# Reading a nanobody interface with a B box-type domain

The surface this nanobody covers combines an acidic loop, a short helix bearing both nonpolar and charged side chains, and neighbouring strands and loops with exposed hydrophobic residues. It belongs to a B box-type domain-containing protein from Thermoprotei, and the sequence shown may be just one domain of that protein.

Target: MGKKNAKCEICEELEAVHICKICGRCVCSEHFNAKRRICVVCEESLCEICRKYLAIGSCTKCGRIVCEKCSRQLDPVRLVCILCYGK

Starting nanobody (VHH): EVQLVESGGGVVQPGRSLRLSCAASGFLSRIYRMHWVRQAPGKGLEWIGNILGKRYIKYNPSLKSLVTISRDDSTNTLYLQMNSLRAEDTAIYYCARSGSNYDSDSYYYSIDSWGKGTLVTVSS

Modelled complex:
């Protein structure tokens, strides 16, 4: 018997042939960025300032999605990015 | 930490529309597959649909014509729009978060967080 084919965890239509290095999803080639070795969901969710780490939230001032390093917690519910902080 | 808070439930007349909200906090919801699930009185859970990322949406085929799932990333909020409500749509409506763990023999979603639910009562 051949190996069972898992479907892409993003589209659920095509065969999964890659594993995202950030979230671990098994995805098809259509939903994978081979250069970065990440799925399109993670790629779309990278910090808009550094493009290196996943965003943890949105800046309350400008709306950029930002990672921990590129943000400051203003209070328990609000986040501001380093470009907007102190301005 | 991770919280999911549904709102927008209440008593509505048959034939009306209703939009439910799920406010997510402690995580960025577009990274995760997010579900709407309901439970009618005395019945098991019924999956309504889910959304992943900006645009990967899937619906229960029996409900597809009646519901729309969307997300507002600026508020980290999920929505469930329900149209032409009927008495059988009376249920507690939950939002839920999962990662993806597909068994190669079948689809299996593991939910790692649930909201507390919001009650929708469709009554004439």
């Amino acid at each position: 018997m051949g190996k069972k084919n898992a479907k892409c965890e993003i589209c659920e239509e095509l065969e999964a042939v890659h594993i995202c290095k950030i979230c671990g999803r098994c995805v098809c080639s259509e939903h994978f960025n081979a250069k970065r070795r990440i799925c399109v969901v993670c790629e779309e969710s990278l910090c808009e300032i550094c493009r290196k780490y996943l965003a943890i939230g949105s800046c309350t001032k400008c709306g950029r999605i930002v990672c921990e390093k590129c943000s400051r917690q203003l209070d328990p519910v609000r986040l501001v990015c380093i470009l907007c902080y102190g301005k | 930490e991770v919280q999911l808070v549904e709102s927008g439930g209440g008593v509505v007349q048959p034939g009306r529309s209703l939009r439910l909200s799920c406010a997510a906090s402690g995580f960025l919801s577009r990274i995760y597959r997010m579900h709407w699930v309901r439970q009618a009185p005395g019945k098991g859970l019924e999956w309504i649909g889910n959304i992943l990322g900006k645009r990967y949406i899937k619906y229960n085929p029996s409900l597809k014509s009646l519901v729309t799932i969307s997300r507002d990333d600026s508020t980290n909020t999920l929505y469930l729009q329900m149209n032409s409500l009927r008495a059988e749509d009376t249920a507690i409506y939950y939002c839920a978060r999962s990662g993806s763990n597909y068994d190669s023999d079948s689809y299996y979603y593991s939910i790692d967080s649930w909201g507390k639910g919001t009650l929708v009562t469709v009554s004439s």

All structures and outcomes here are computed, so statements about binding describe the quality of a predicted interface, untested by experiment. Residues are numbered sequentially along each chain, not by an antibody scheme. Each round edits the current lead, initially the starting nanobody.

## Round 1: K54R

Binder Lys54, in the binding loop CDR2, rests against Glu44 on the target helix. What happens when arginine supplies the positive charge instead?

Result: Predicted binding is about the same, and the starting design stays the lead. Arg54 still lies against target Glu44, while the pose shifts and binder Tyr109 settles against target Glu12. The two long, basic side chains seem interchangeable here.

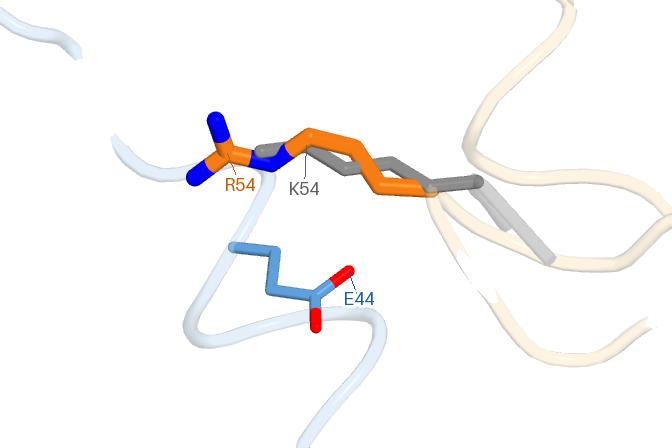
K54R beside target Glu44, with the old side chain in gray, the new one in orange and target residues in blue. Dashes in these pictures mark polar contacts in a single prediction; the discussion ignores those that don't recur across predictions.

## Round 2: S104T and Y109L

In the binder's CDR3, Ser104 grazes target Lys4, and Tyr109 hydrogen-bonds to target Glu12. How do threonine and leucine fare in their places?

Result: The modelled interaction is essentially unchanged, and neither replacement is kept. Neither new residue holds a lasting contact with the target, suggesting that the Tyr109 hydrogen bond is dispensable in this design.

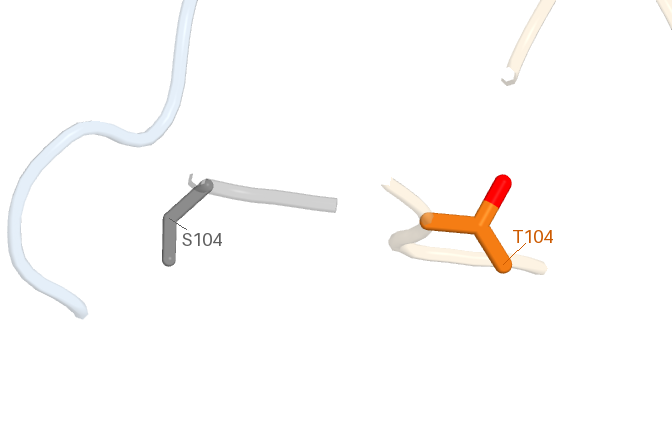
S104T, with the old binder laid onto the new pose and no target residue near enough to draw.

## Round 3: L52Y and Y102I

Binder Leu52, in CDR2, sits against target Ile10 and Val41, while Tyr102 in CDR3 has no regular partner. What follows from adding a ring at the first position and removing one at the second?

Result: The pair is expected to hurt binding and is dropped. No reliable pose emerges. Tyrosine may be too bulky for the nonpolar spot leucine occupies, although either replacement could be responsible.

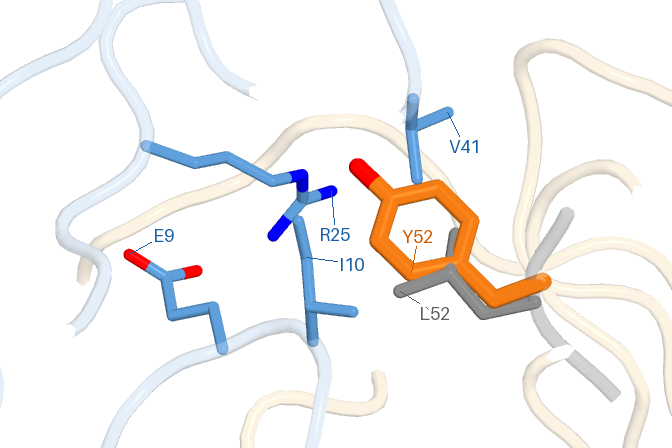
L52Y with target Glu9, Ile10, Arg25 and Val41.

## Round 4: R33N and D105T

Binder Arg33, in CDR1, forms a salt bridge with target Glu12 and hydrogen-bonds to the backbone of target Glu9 and Ile10. Asp105 in CDR3 only brushes target Lys4. What if both become neutral?

Result: This variant is predicted to bind worse, so the lead stands. Its placement on the target is uncertain. Asparagine lacks arginine's reach and charge, a plausible handicap beside an acidic loop, but its effect cannot be separated from that of D105T.

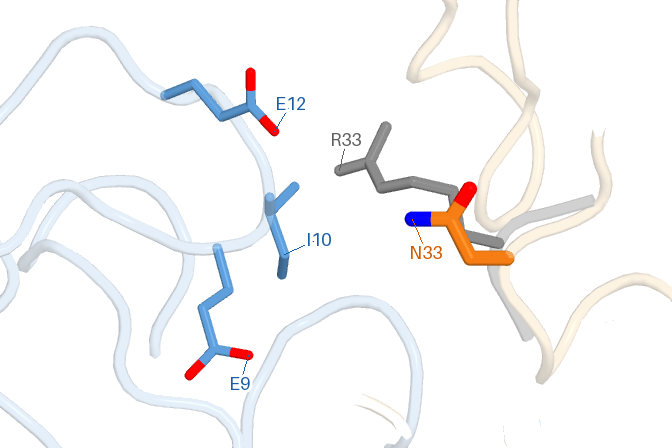
R33N with target Glu9, Ile10 and Glu12.

## Round 5: L52T

Binder Leu52 now changes alone. How does the smaller, more polar threonine suit its place against target Ile10 and Val41?

Result: The modelled interaction gets weaker, and leucine stays. With no dependable pose, the reason is an inference: threonine probably offers too little nonpolar surface to cover these target side chains.

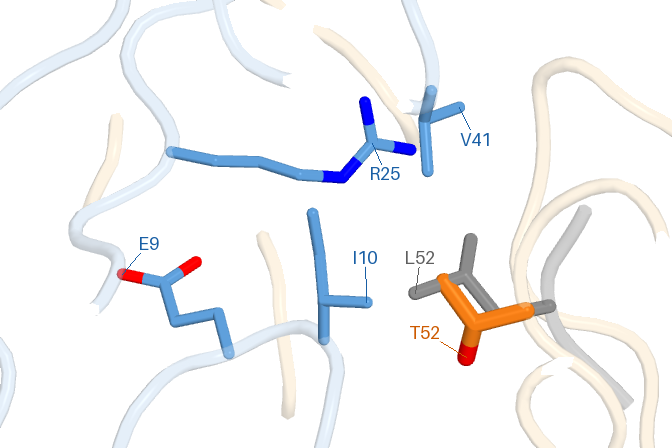
L52T with target Glu9, Ile10, Arg25 and Val41.

## Round 6: I31Y and L52Q

Binder Ile31, in CDR1, touches target Ser45 and Leu54 and hydrogen-bonds through its backbone to target Arg25. What does tyrosine do here, when glutamine also replaces binder Leu52 beside target Ile10 and Val41?

Result: Together they are expected to reduce affinity, and both are discarded. The complex cannot be placed with confidence. Crowding at position 31, polarity at position 52, or both could be the cause.

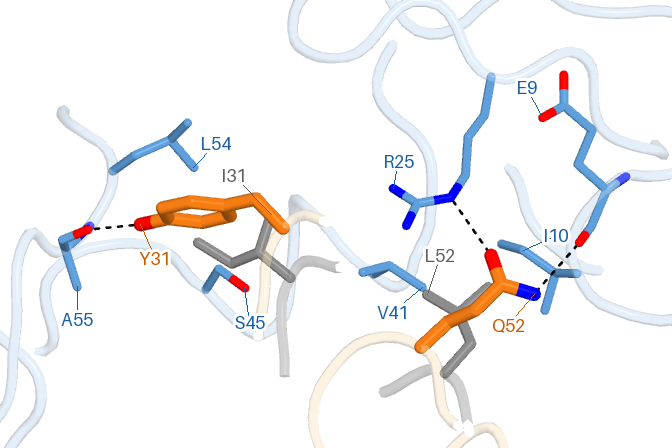
I31Y and L52Q with target residues including Ile10, Arg25, Val41, Ser45 and Leu54.

## Round 7: I31L and S110E

Leucine moves the side-chain branch of binder Ile31, next to target Ser45 and Leu54. Glutamate adds a charge at CDR3 Ser110, which has no stable target contact. How does this combination compare?

Result: It is predicted to bind more tightly and becomes the current lead. Leu31 keeps the same neighbours and the backbone hydrogen bond to target Arg25, while Glu110 finds no lasting partner. These contacts neither explain the gain nor show which replacement supplies it.

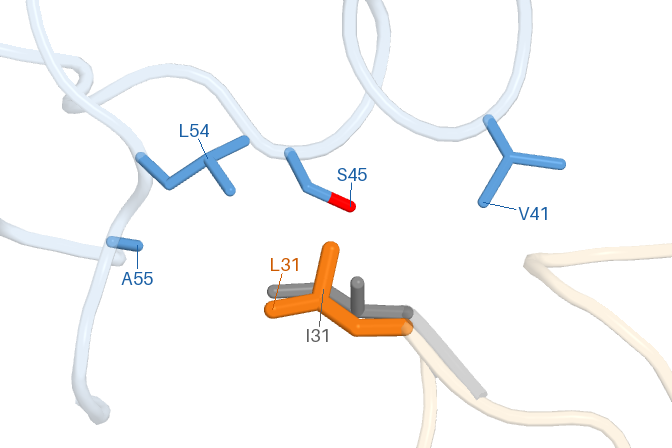
I31L with target Val41, Ser45, Leu54 and Ala55.

## Round 8: L31T

Binder Leu31 lies against both polar Ser45 and nonpolar Leu54 of the target. What happens with threonine, which carries a hydroxyl and a methyl group?

Result: The modelled interaction gets far weaker, and Leu31 is retained. No trustworthy pose is available. Threonine could in principle make the same backbone hydrogen bond, so the loss likely reflects its shorter, more polar side chain.

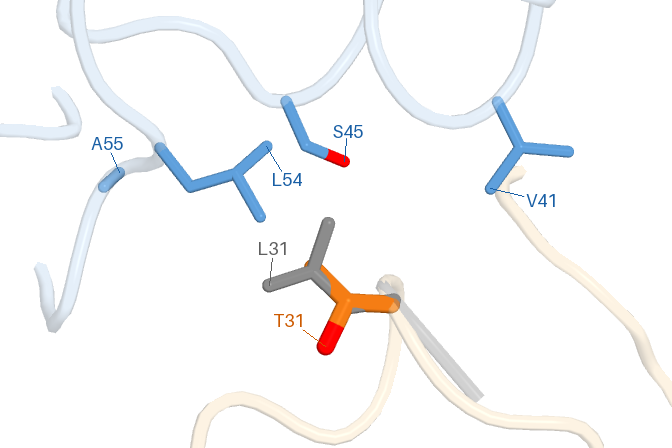
L31T with target Val41, Ser45, Leu54 and Ala55.

## Round 9: L31Y and Y109F

Tyrosine replaces binder Leu31 beside target Ser45 and Leu54, while binder Tyr109, hydrogen-bonded to target Glu12, loses its hydroxyl. What is the combined effect?

Result: The design is predicted to bind much worse and is set aside. Its pose is unresolved. Since position 109 appeared tolerant in round 2, suspicion falls on the large ring at 31, though that replacement is never tested alone.

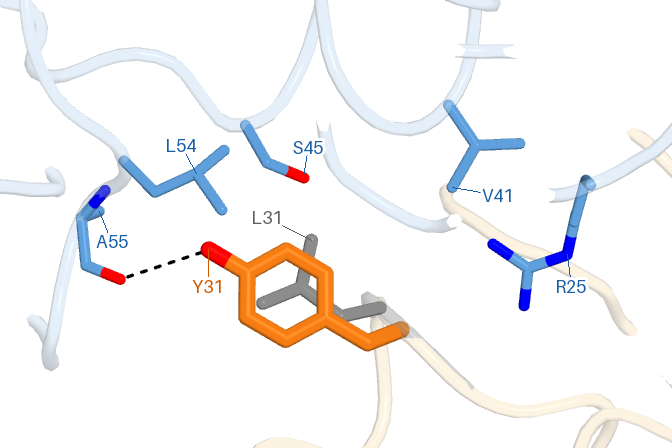
L31Y with target Arg25, Val41, Ser45, Leu54 and Ala55.

## Round 10: G99T

Binder Gly99, near the start of CDR3, makes no persistent contact with the target. Does giving it a side chain matter?

Result: The replacement is expected to enhance affinity and joins the current lead. Thr99 has no steady partner either, but binder Arg33, Ser100 and Tyr102 gain packing against target Glu12, Glu9 and Ala6, respectively. Threonine allows fewer backbone conformations than glycine, so it may hold CDR3 in a shape that suits the acidic loop.

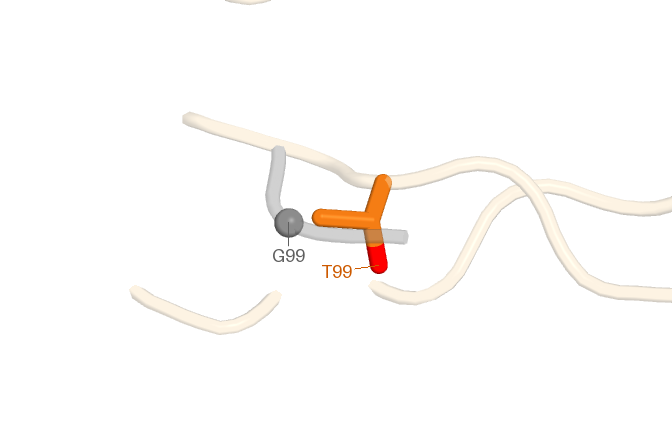
G99T, with no target residue close enough to draw.

## Round 11: L31Q

Binder Leu31 meets target Ser45 and Leu54 with a purely hydrocarbon side chain. How does glutamine, with its hydrogen-bonding amide, compare?

Result: This version is predicted to bind more weakly and is not kept. Gln31 preserves leucine's contacts and adds hydrogen bonds to target Ser45 and the Val41 backbone. Binder Lys58 gains contact with target Glu12, but binder Arg30 loses a hydrogen bond to Ser45. The new bonds may not repay that loss and the cost of stripping water from an amide.

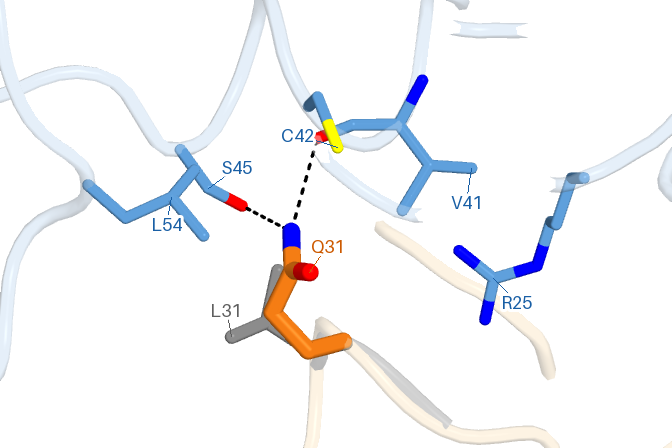
L31Q with target Arg25, Val41, Cys42, Ser45 and Leu54.

## Round 12: Y32D and L52I

Binder Tyr32, in CDR1, just skims target Arg25, and binder Leu52 covers target Ile10 and Val41. What comes of placing an acid near that arginine and exchanging leucine for its isomer?

Result: The pair is expected to reduce affinity sharply, leaving the lead unchanged. Asp32 hardly engages Arg25, while Ile52 touches it along with Ile10 and Val41. Binder Leu28 loses its packing with target Ala55, and binder Leu31 with target Ser45 and Leu54, as binder Phe27 settles onto target Ala55, Ile56 and Gly57. CDR1 appears to rearrange, perhaps because Tyr32 supported its shape, but L52I may contribute too.

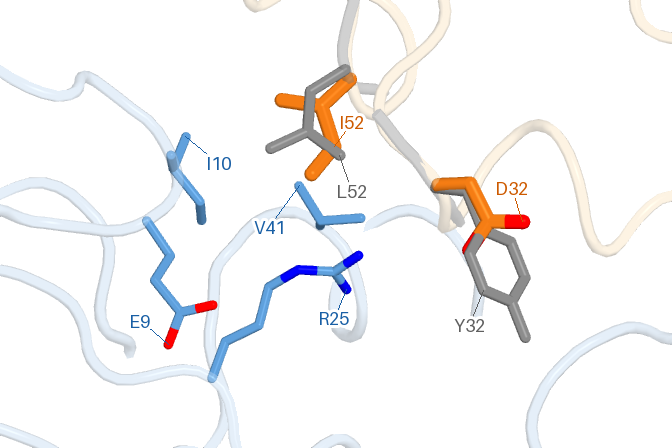
L52I and Y32D with target Glu9, Ile10, Arg25 and Val41.

## Round 13: K54N and S106G

In the current lead, binder Lys54 makes only glancing contact with target Glu44, and Ser106 in CDR3 has no consistent partner. What happens when both are shortened?

Result: The modelled interaction gets stronger, and both replacements are carried forward. Neither new residue engages the target steadily. Binder Arg30 and framework Asp73 gain contact with target Ile65, and binder Tyr56 with target Val41. Meanwhile, binder Leu31 and Arg33 lose packing against target Ser45 and Glu12, respectively. The benefit seems indirect and cannot be assigned to either replacement.

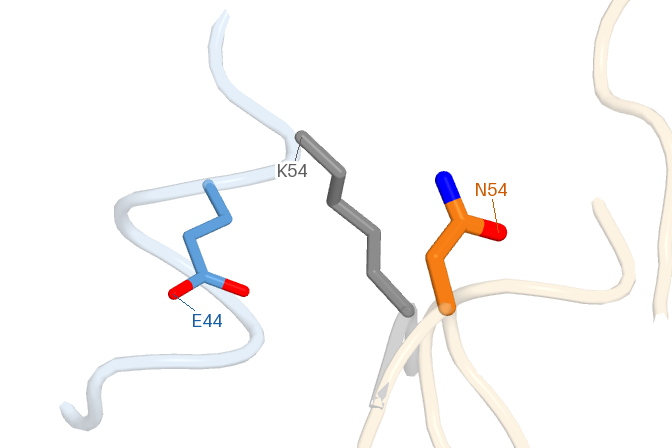
K54N with target Glu44.

## Round 14: Y56L

Binder Tyr56, in CDR2, spreads across target Ile10, His31, Val40 and Val41. How does leucine fare on this largely nonpolar patch?

Result: It is predicted to bind far more weakly, so tyrosine stays. Leu56 reaches only Ile10, suggesting that the patch needs the breadth of a ring as well as nonpolar character.

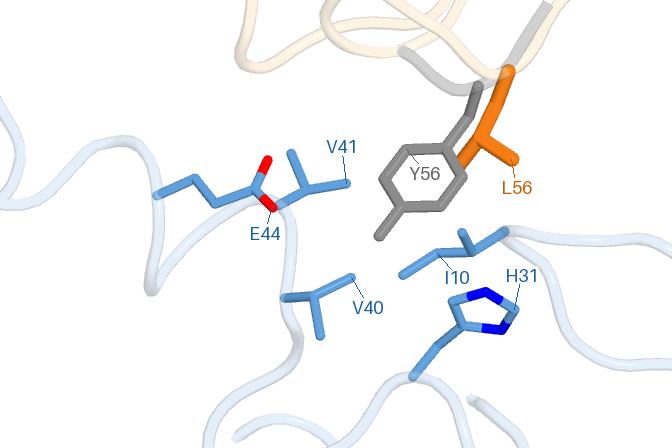
Y56L with target Ile10, His31, Val40, Val41 and Glu44.

## Round 15: L28T and S100Y

Binder Leu28, in CDR1, leans on target Ala55 and Ile56. Ser100, in CDR3, touches and hydrogen-bonds to target Glu9. What if the first shrinks and the second grows?

Result: These replacements are expected to hurt binding greatly and are rejected. The pose shifts, neither new residue maintains a target contact, and binder Tyr102 and Tyr107 lose their packing against target Glu9. Reduced hydrophobic coverage at 28 and crowding at 100 are both plausible causes.

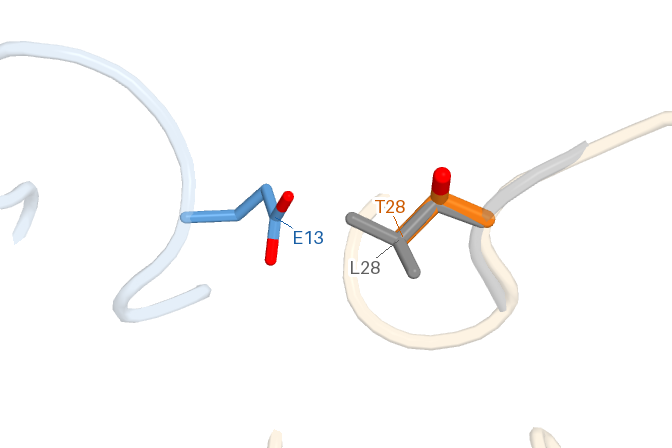
L28T with target Glu13, the old binder laid onto the new pose.

## Round 16: R30W

Binder Arg30, in CDR1, hydrogen-bonds to target Ser45 and the Glu44 backbone, and lies against target Ser45 and Ile65. What does tryptophan's large ring system do here?

Result: The modelled interaction gets much weaker, and Arg30 remains. Trp30 retains only the Ile65 contact. Binder Leu28 and Leu31 lose contact with target Ala55 and Leu54, respectively, and binder Asp73 loses its backbone hydrogen bond to target Ser58. Arginine's flexible reach and hydrogen bonds probably help seat this whole region.

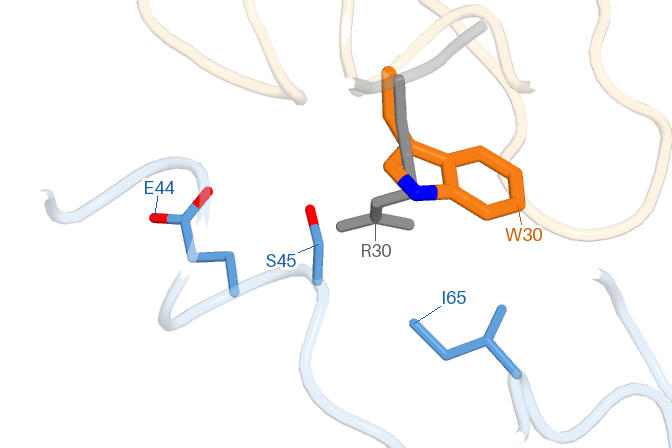
R30W with target Glu44, Ser45 and Ile65.

## The highest-ranked design

The round 13 variant ranks highest and is predicted to bind far better than the start, with a confidently modelled interface. It carries I31L, K54N, G99T, S106G and S110E.

Final nanobody: EVQLVESGGGVVQPGRSLRLSCAASGFLSRLYRMHWVRQAPGKGLEWIGNILGNRYIKYNPSLKSLVTISRDDSTNTLYLQMNSLRAEDTAIYYCARSTSNYDSDGYYYEIDSWGKGTLVTVSS

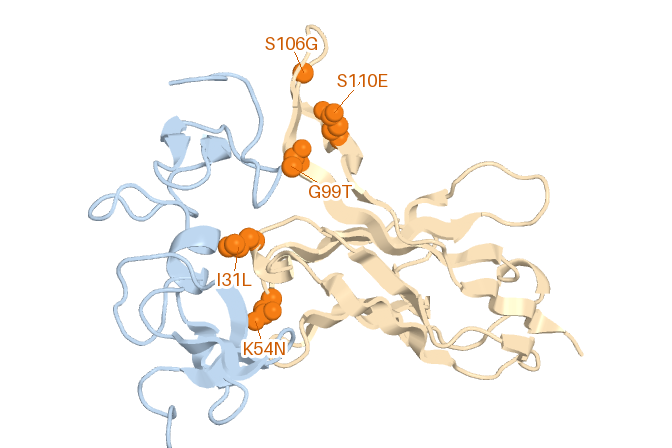
The whole final complex, with the target in pale blue, the binder in pale orange and side chains that differ from the start as orange spheres.

## What this target wants from a binder

The predictions favor closely fitted hydrophobic side chains: binder Leu31 against target Leu54, binder Leu52 against target Ile10 and Val41, and the broad ring of binder Tyr56 across target Ile10, His31, Val40 and Val41. They also favor binder Arg30, which hydrogen-bonds to the target helix. Single replacements support each of these choices. Evidence for binder Leu28, over target Ala55 and Ile56, and for keeping binder Tyr32 comes only from paired changes.

Around the target's acidic residues, the favored model places basic and hydroxyl-bearing side chains. Binder Arg33, Arg55 and Lys58 form salt bridges with target Glu12, Glu44 and Glu13, respectively, while CDR3 Ser100, Tyr102, Tyr107 and Tyr109 hydrogen-bond to target Glu9 or Glu12. None is tested alone, and Tyr109 appears replaceable in the starting design. Threonine is preferred to glycine at binder position 99, probably as support for the loop.

On the binder, the predictions argue against polar side chains at 31 and 52 and, less certainly, aromatic rings there. They also disfavor trimming the ring at 56 to leucine, or giving up arginine's hydrogen bonds at 30 for the bulk of tryptophan.